# Binding a helical surface of a TetR family regulator

The binder covers a patch of short helices and connecting loops on a TetR family transcriptional regulator from Gammaproteobacteria. This surface mixes aliphatic and aromatic side chains with positive charges and exposed backbone groups.

Target sequence: MKQEKSAVPVRRKLADIRKGNSEQILTVAEKVFAERGYRGTTIAAIAEEAELPKANVLYYFKSKEALYRTVLSQQLTIWMRHMDAMTVEQHPRDALVSYIKNKIQQSQEHPHASKIFAAEILHGAEFLRQQLETDLKDQFERTCEVFRGWIAKKWMDPISPEHLIFMLWTSTQGYADHALQSCIMLEKNRLGDEDYDAGIELITRLVLKGCGIRLDE

The binder is a helical miniprotein of 68 residues, with the starting sequence: SELEELAAYDKAYEEAADDDESIAAVFRKIAGSDDELDEEDVERGWKKFQELHAKYYGDYQAMQAAKQ

All structures and binding effects described here come from computation, and none is measured. Each round mutates the parent sequence, meaning the best design so far, and is compared with it. Target residues are labelled as such, and all others belong to the binder.

## Around target Tyr59 and the flanking lysines

Round 1 combines Ala16→Asp, Glu43→Pro and Gln50→Ile, and the modelled interaction gets weaker. In the parent, loop residue Ala16 grazes target Lys54. On helix 3, Glu43 forms a salt bridge with target Lys62, while Gln50 lies against target Tyr59 and hydrogen-bonds to its backbone. The variant has no reliable placement on the target. Proline may disturb the helix, and isoleucine cannot make glutamine's hydrogen bond, but the effects are not separable.

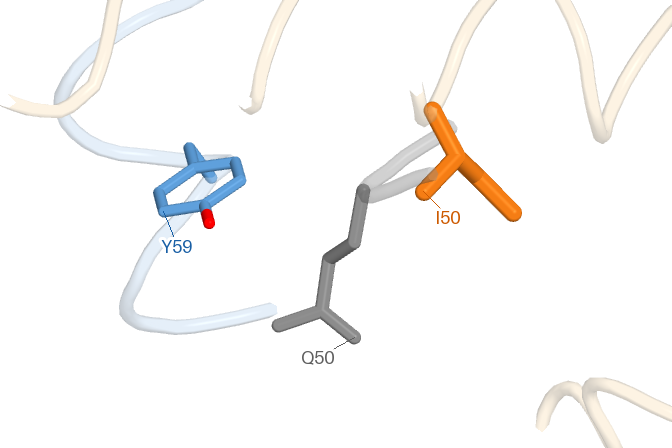
Gln50→Ile beside target Tyr59, overlaid on the parent pose, with the old side chain gray, the new one orange and the target blue. Throughout, dashed lines are the polar contacts of just the one model drawn; the description keeps to bonds found in a majority of the models.

With Asp10→Phe and His53→Lys, round 2 comes out behind in the prediction. Asp10, on helix 1, rests against target Ala55. His53, on helix 3, hydrogen-bonds to target Asn56 and meets target Tyr59. The new contacts are uncertain. Phenylalanine might crowd its site, or a flexible, charged lysine might be a poor substitute for the compact histidine ring.

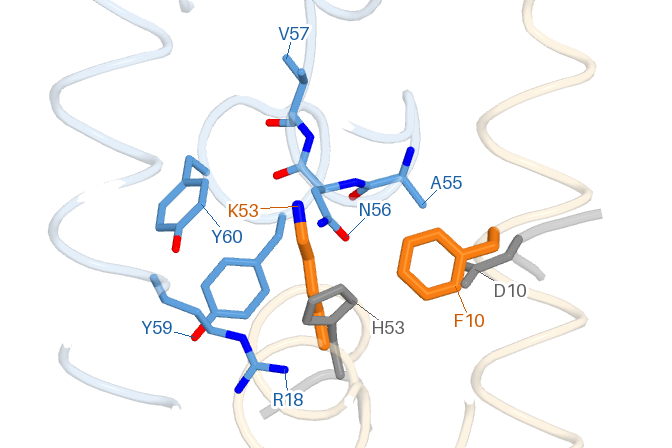
His53→Lys and Asp10→Phe on the parent pose, near target Ala55, Asn56 and Tyr59.

Round 3 tries Asp18→Ser and Phe27→Glu, and the predicted effect is negative. Loop residue Asp18 hydrogen-bonds to target Thr42 and the backbone of target Ala44, and pairs with target Lys54. Phe27, on helix 2, leans on target Lys62. No dependable pose emerges for the variant. The short, neutral serine probably cannot sustain the aspartate's network, though losing the ring at position 27 may also contribute.

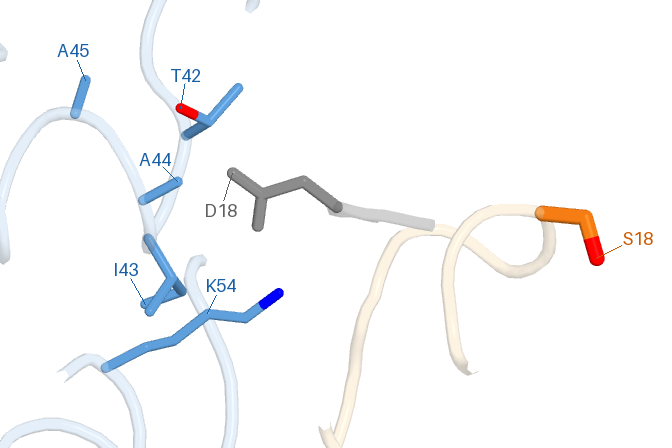
Asp18→Ser on the parent pose, with target Thr42, Ala44 and Lys54.

Gln50→Phe, alone in round 4, weakens the modelled interaction. Glutamine offers target Tyr59 both a packing surface and a hydrogen bond to its backbone. Phenylalanine could supply only the packing, and the variant cannot be placed with confidence. As with isoleucine, the result suggests that a hydrophobic side chain is not enough here.

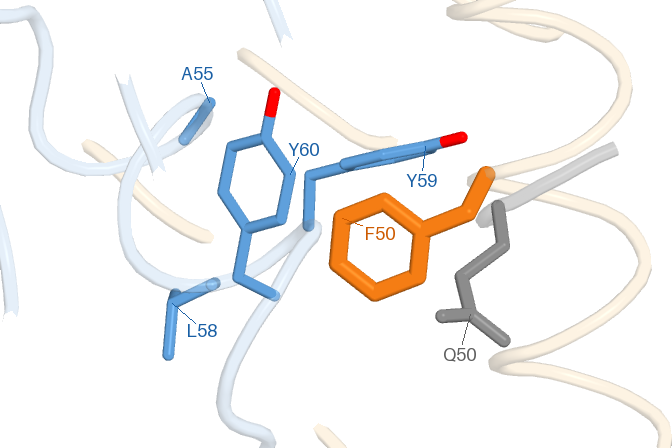
Gln50→Phe on the parent pose, near target Leu58, Tyr59 and Tyr60.

## Helix 3 along target residues 55 to 62

In round 5, Trp46→Leu comes out behind in the prediction. This helix 3 tryptophan hydrogen-bonds to the backbone of target Leu58 and fits against target Phe61 and Lys62. The variant's pose is unresolved, but leucine lacks both the broad ring and the hydrogen-bond donor, and either loss could account for the result.

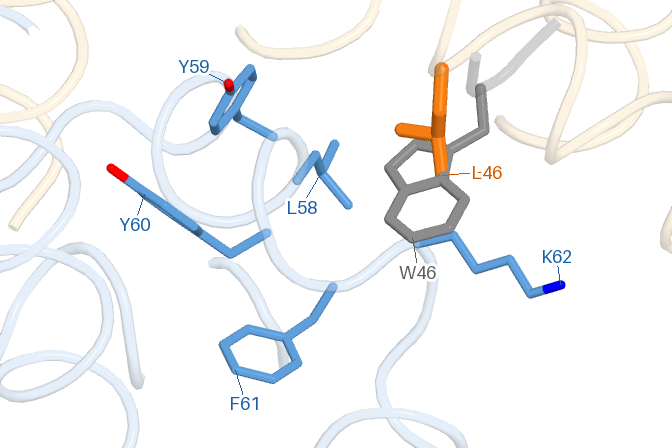
Trp46→Leu on the parent pose, alongside target Leu58 through Lys62.

Round 6 brings Glu43→Gly, Phe49→Tyr and Ala54→Glu to helix 3, with a negative predicted effect. In the parent, Phe49 sits among target Ala55, Leu58 and Tyr59, and Ala54 only just reaches target Arg18 and Tyr59. Glycine gives up the salt bridge to target Lys62 and may loosen the helix, while tyrosine adds a hydroxyl to a largely nonpolar site. With no trustworthy pose, no single mutation can be blamed.

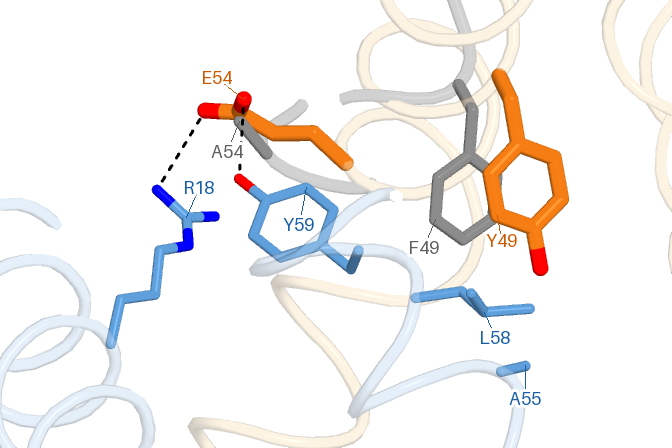
Phe49→Tyr and Ala54→Glu with target Arg18, Ala55, Leu58 and Tyr59.

Round 7 tests Trp46→Val, and the modelled interaction gets weaker. The variant has no well-defined position on the target. Valine cannot replace the ring's hydrogen bond to the target Leu58 backbone, and is probably too short to cover target Phe61 and Lys62. Neither aliphatic replacement matches tryptophan.

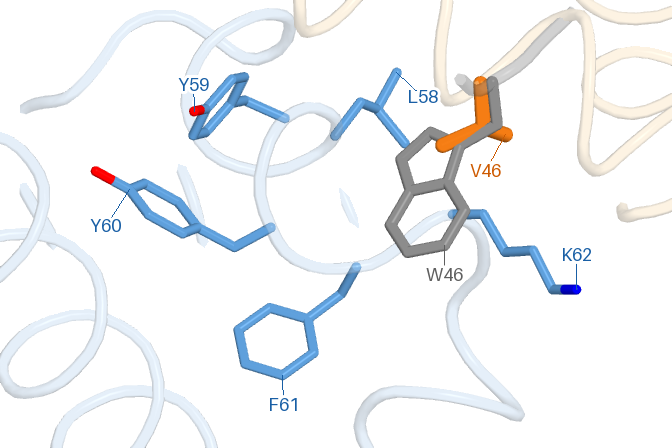
Trp46→Val on the parent pose, near target Leu58, Phe61 and Lys62.

Round 8 combines Asp10→Met, Phe27→Leu and Ala54→Asp, and the modelled interaction gets stronger. Met10 keeps the contact with target Ala55, whereas Leu27 leaves target Lys62 and finds no lasting partner. Where alanine hardly made contact, Asp54 forms a salt bridge with target Arg18 and both hydrogen-bonds to and rests against target Tyr59.

The binder also shifts. Tyr13 gains contact with target Ala55, and Ser22 with target Ser63, while Ile23 and target Lys62 form a hydrogen bond between backbones. Asp18 loses its contacts with target Thr42 and its bond to target Ala44. Asp54 is a plausible source of the gain, but its effect is not isolated. All three mutations enter the parent sequence.

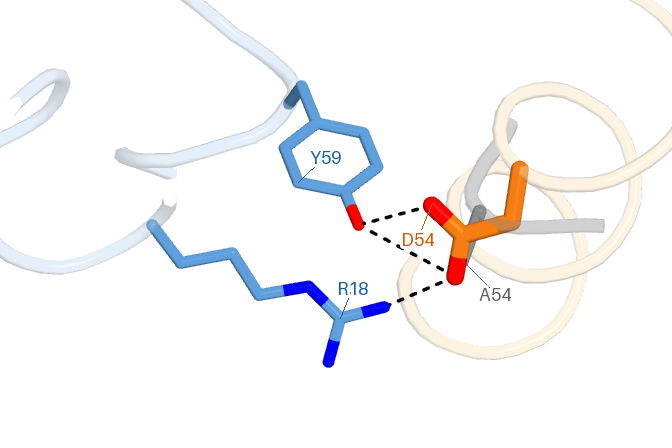
Ala54→Asp with target Arg18 and Tyr59.

## The aromatic face of helix 3

Glu43→Trp and Phe49→Leu put round 9 far behind in the prediction. In the current parent, Glu43 pairs with target Lys62, and Phe49 touches target Ala55 and Tyr59. The new contacts cannot be assigned. Tryptophan removes the complementary charge and leucine offers a smaller, nonplanar surface, so both sites may suffer.

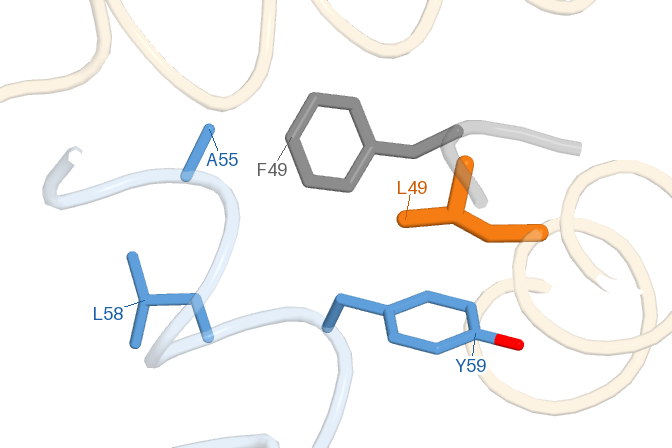
Phe49→Leu among target Ala55, Leu58 and Tyr59.

For Phe49→Asp and Asp54→Thr, in round 10, the predicted effect is strongly negative. The first mutation puts a charge where a ring met target Ala55 and Tyr59. The second removes the charge that paired with target Arg18. No convincing complex results, plausibly because the carboxylate has in effect moved from a site with a basic partner to a nonpolar one.

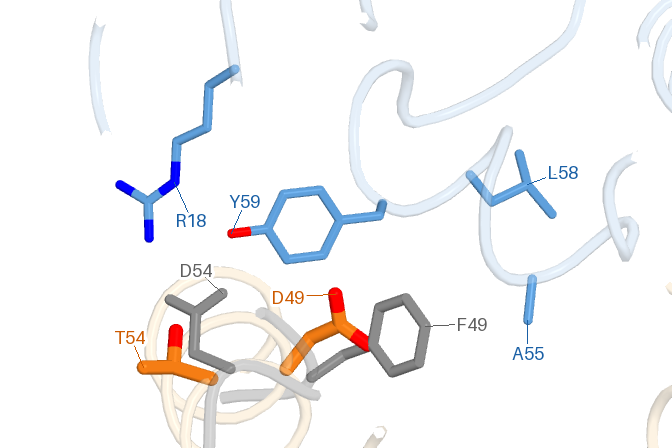
Phe49→Asp and Asp54→Thr on the parent pose, with target Arg18, Ala55 and Tyr59.

Round 11 pairs Phe49→Val with Tyr57→Phe, and the modelled interaction becomes much weaker. Tyr57, farther along helix 3, hydrogen-bonds to target Asn56, and phenylalanine lacks the hydroxyl for that bond. Valine would probably cover less of target Ala55 and Tyr59 than Phe49 does. The pose is uncertain, and either loss could dominate.

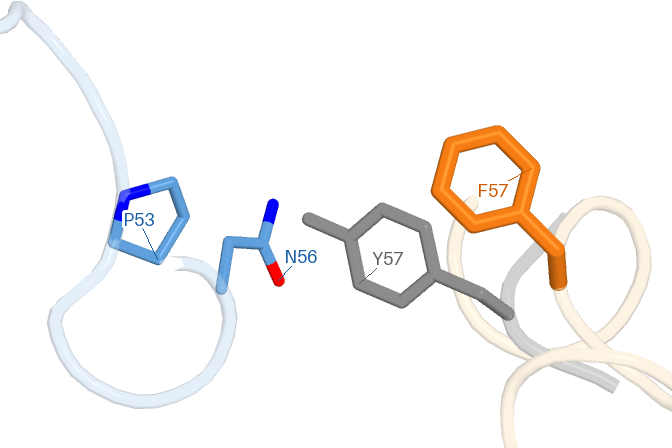
Tyr57→Phe near target Pro53 and Asn56.

In round 12, Trp46→Tyr comes out ahead in the prediction. The parent's tryptophan hydrogen-bonds to the backbone of target Leu58 and Tyr59 and lies against target Tyr59, Tyr60 and Lys62. Tyrosine keeps the bond to target Tyr59 and the packing against target Tyr59 and Lys62. Elsewhere, Glu14 gains a hydrogen bond to the target Lys54 backbone, while the contacts that Ser22 and Ile23 acquired in round 8 disappear.

Unlike leucine and valine, tyrosine retains both a ring and a donor, which may be why it fits. The local contacts do not explain its advantage over tryptophan. Tyr46 is carried forward.

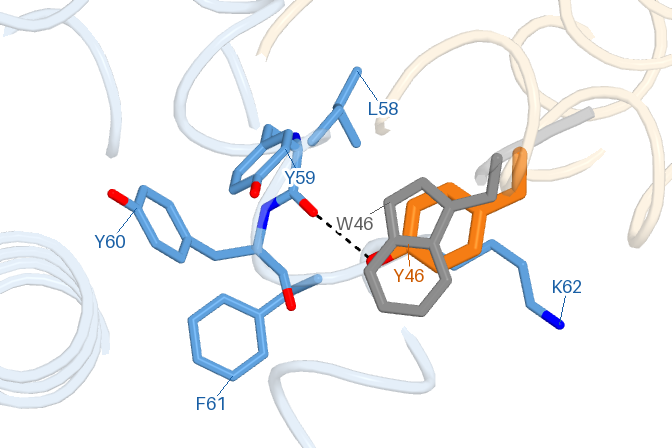
Trp46→Tyr alongside target Leu58 through Lys62.

## Around target Lys54, Ala55 and Asn56

Round 13 introduces Ala16→Trp, Asp18→Met and Asp54→Glu, and falls far behind in the prediction. In the parent, the Ala16 backbone hydrogen-bonds to target Lys54. Asp18 pairs with the same lysine and bonds to the backbone of target Ile43 and Ala44, roles that methionine cannot fill. Tryptophan may crowd the loop, and glutamate may be too long to engage target Arg18 and Tyr59 as Asp54 does. Without a reliable pose, all three causes remain possible.

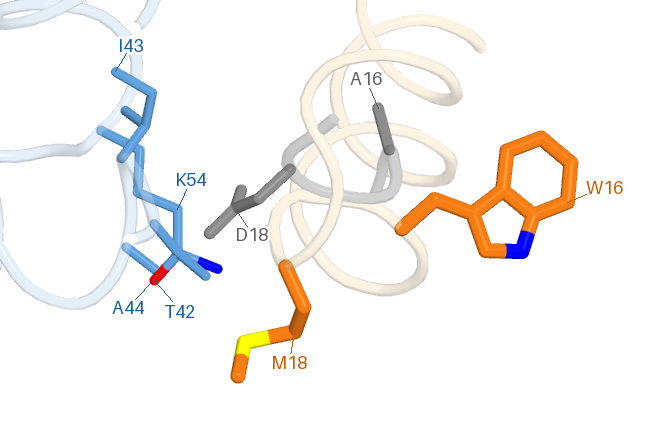
Asp18→Met and Ala16→Trp with target Thr42, Ile43, Ala44 and Lys54.

Tyr57→Arg, in round 14, makes the modelled interaction much weaker. Tyrosine both rests on target Asn56 and hydrogen-bonds to it, whereas the variant finds no clear placement. Arginine can also donate hydrogen bonds, so that ability alone seems insufficient. The rigid ring may be needed to position the polar group, and a positive charge may be unwelcome near target Arg18.

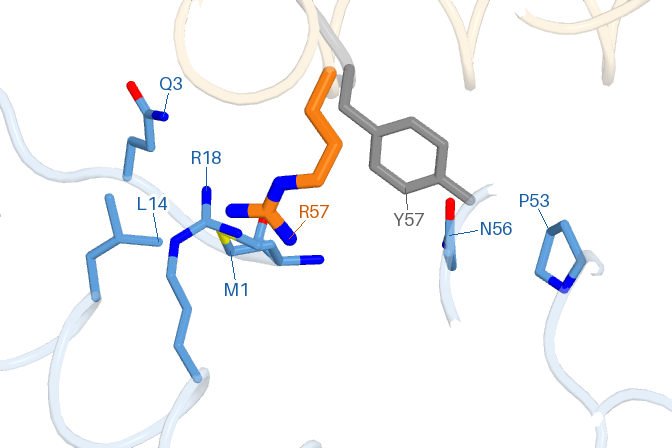
Tyr57→Arg on the parent pose, with target Arg18, Pro53 and Asn56.

Round 15 makes the helix 1 mutation Tyr13→Leu, and the predicted effect is positive. Leucine preserves the packing against target Ala55 and Leu58. The backbone hydrogen bond from position 13 to target Lys54 is lost, but the neighbouring Glu14 backbone gains one. A smaller aliphatic side chain may settle more easily on this nonpolar patch. Leu13 joins the parent sequence.

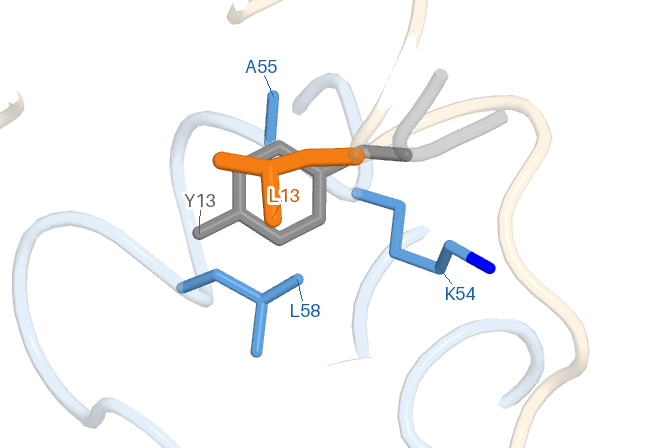
Tyr13→Leu beside target Lys54, Ala55 and Leu58.

With Ala17→Glu, round 16 comes out about level in the prediction. Both the old and the new loop residue merely brush target Lys54, and no salt bridge forms. An opposite charge in the neighbourhood apparently adds little unless it engages its partner. The parent sequence keeps Ala17.

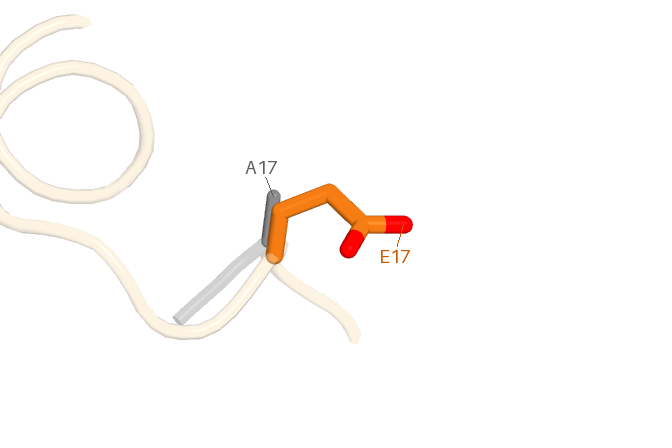
Ala17→Glu, with no target residue close enough to be drawn.

## From target Asn56 to Lys62

Round 17 combines Tyr46→Trp and His53→Phe, and the modelled interaction gets stronger. In the parent, Tyr46 hydrogen-bonds to the backbone of target Tyr59 and Tyr60 and touches target Tyr59 and Lys62. Tryptophan bonds instead to the backbone of target Leu58 and Tyr59 and lies against target Phe61 and Lys62. Phe53 exchanges histidine's hydrogen bond to target Asn56 for packing against that residue, while still meeting target Tyr59. Nearby, Phe49 loses touch with target Ala55.

Since tyrosine led tryptophan in round 12, it is tempting to credit Phe53, but the surrounding sequence has changed and neither mutation is tested alone here. Both are kept.

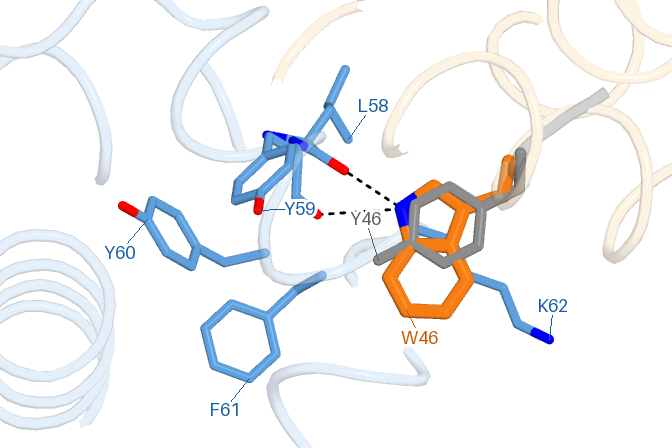
Tyr46→Trp alongside target Leu58 through Lys62.

## The whole interface

The round 17 variant is the best of the series. It comes out far ahead of the start in the prediction, and its interface is modelled with confidence. It carries Asp10→Met, Tyr13→Leu, Phe27→Leu, His53→Phe and Ala54→Asp, with tryptophan at position 46 as at the start.

Final sequence: SELEELAAYMKALEEAADDDESIAAVLRKIAGSDDELDEEDVERGWKKFQELFDKYYGDYQAMQAAKQ

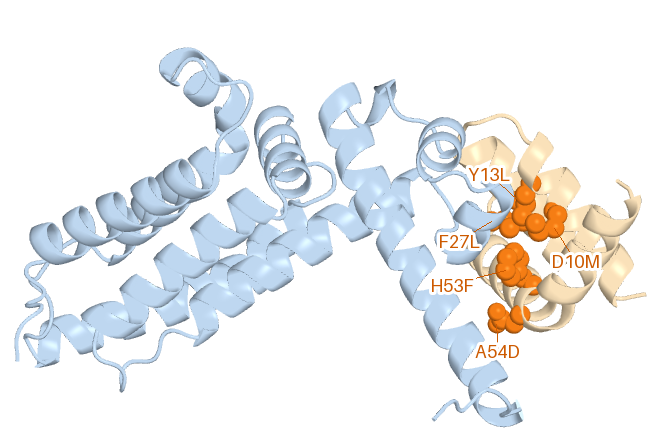
The final complex, with the target pale blue, the binder pale orange and the side chains that differ from the start as orange spheres.

The predictions favor a helix 3 that surrounds target Tyr59 with rings and well-placed polar groups. Single mutations give the clearest guidance: an aromatic hydrogen-bond donor, tryptophan or tyrosine, at position 46; glutamine at 50 to reach the target backbone; and tyrosine at 57 against target Asn56. On helix 1, they favor leucine at 13 against target Ala55 and Leu58.

Combined mutations give more tentative support to phenylalanine at 49 and 53, and to acidic residues with definite partners: Asp54 with target Arg18, Glu43 with target Lys62, and Asp18 with target Thr42 and the adjoining backbone. Methionine is accommodated at 10, and position 27 need not touch the target.

The predictions argue against leucine or valine at 46, a bulky hydrophobic residue at 50 and arginine at 57. Less directly, they discourage replacing Phe49, removing the paired acidic groups, or putting proline or glycine at position 43 in helix 3.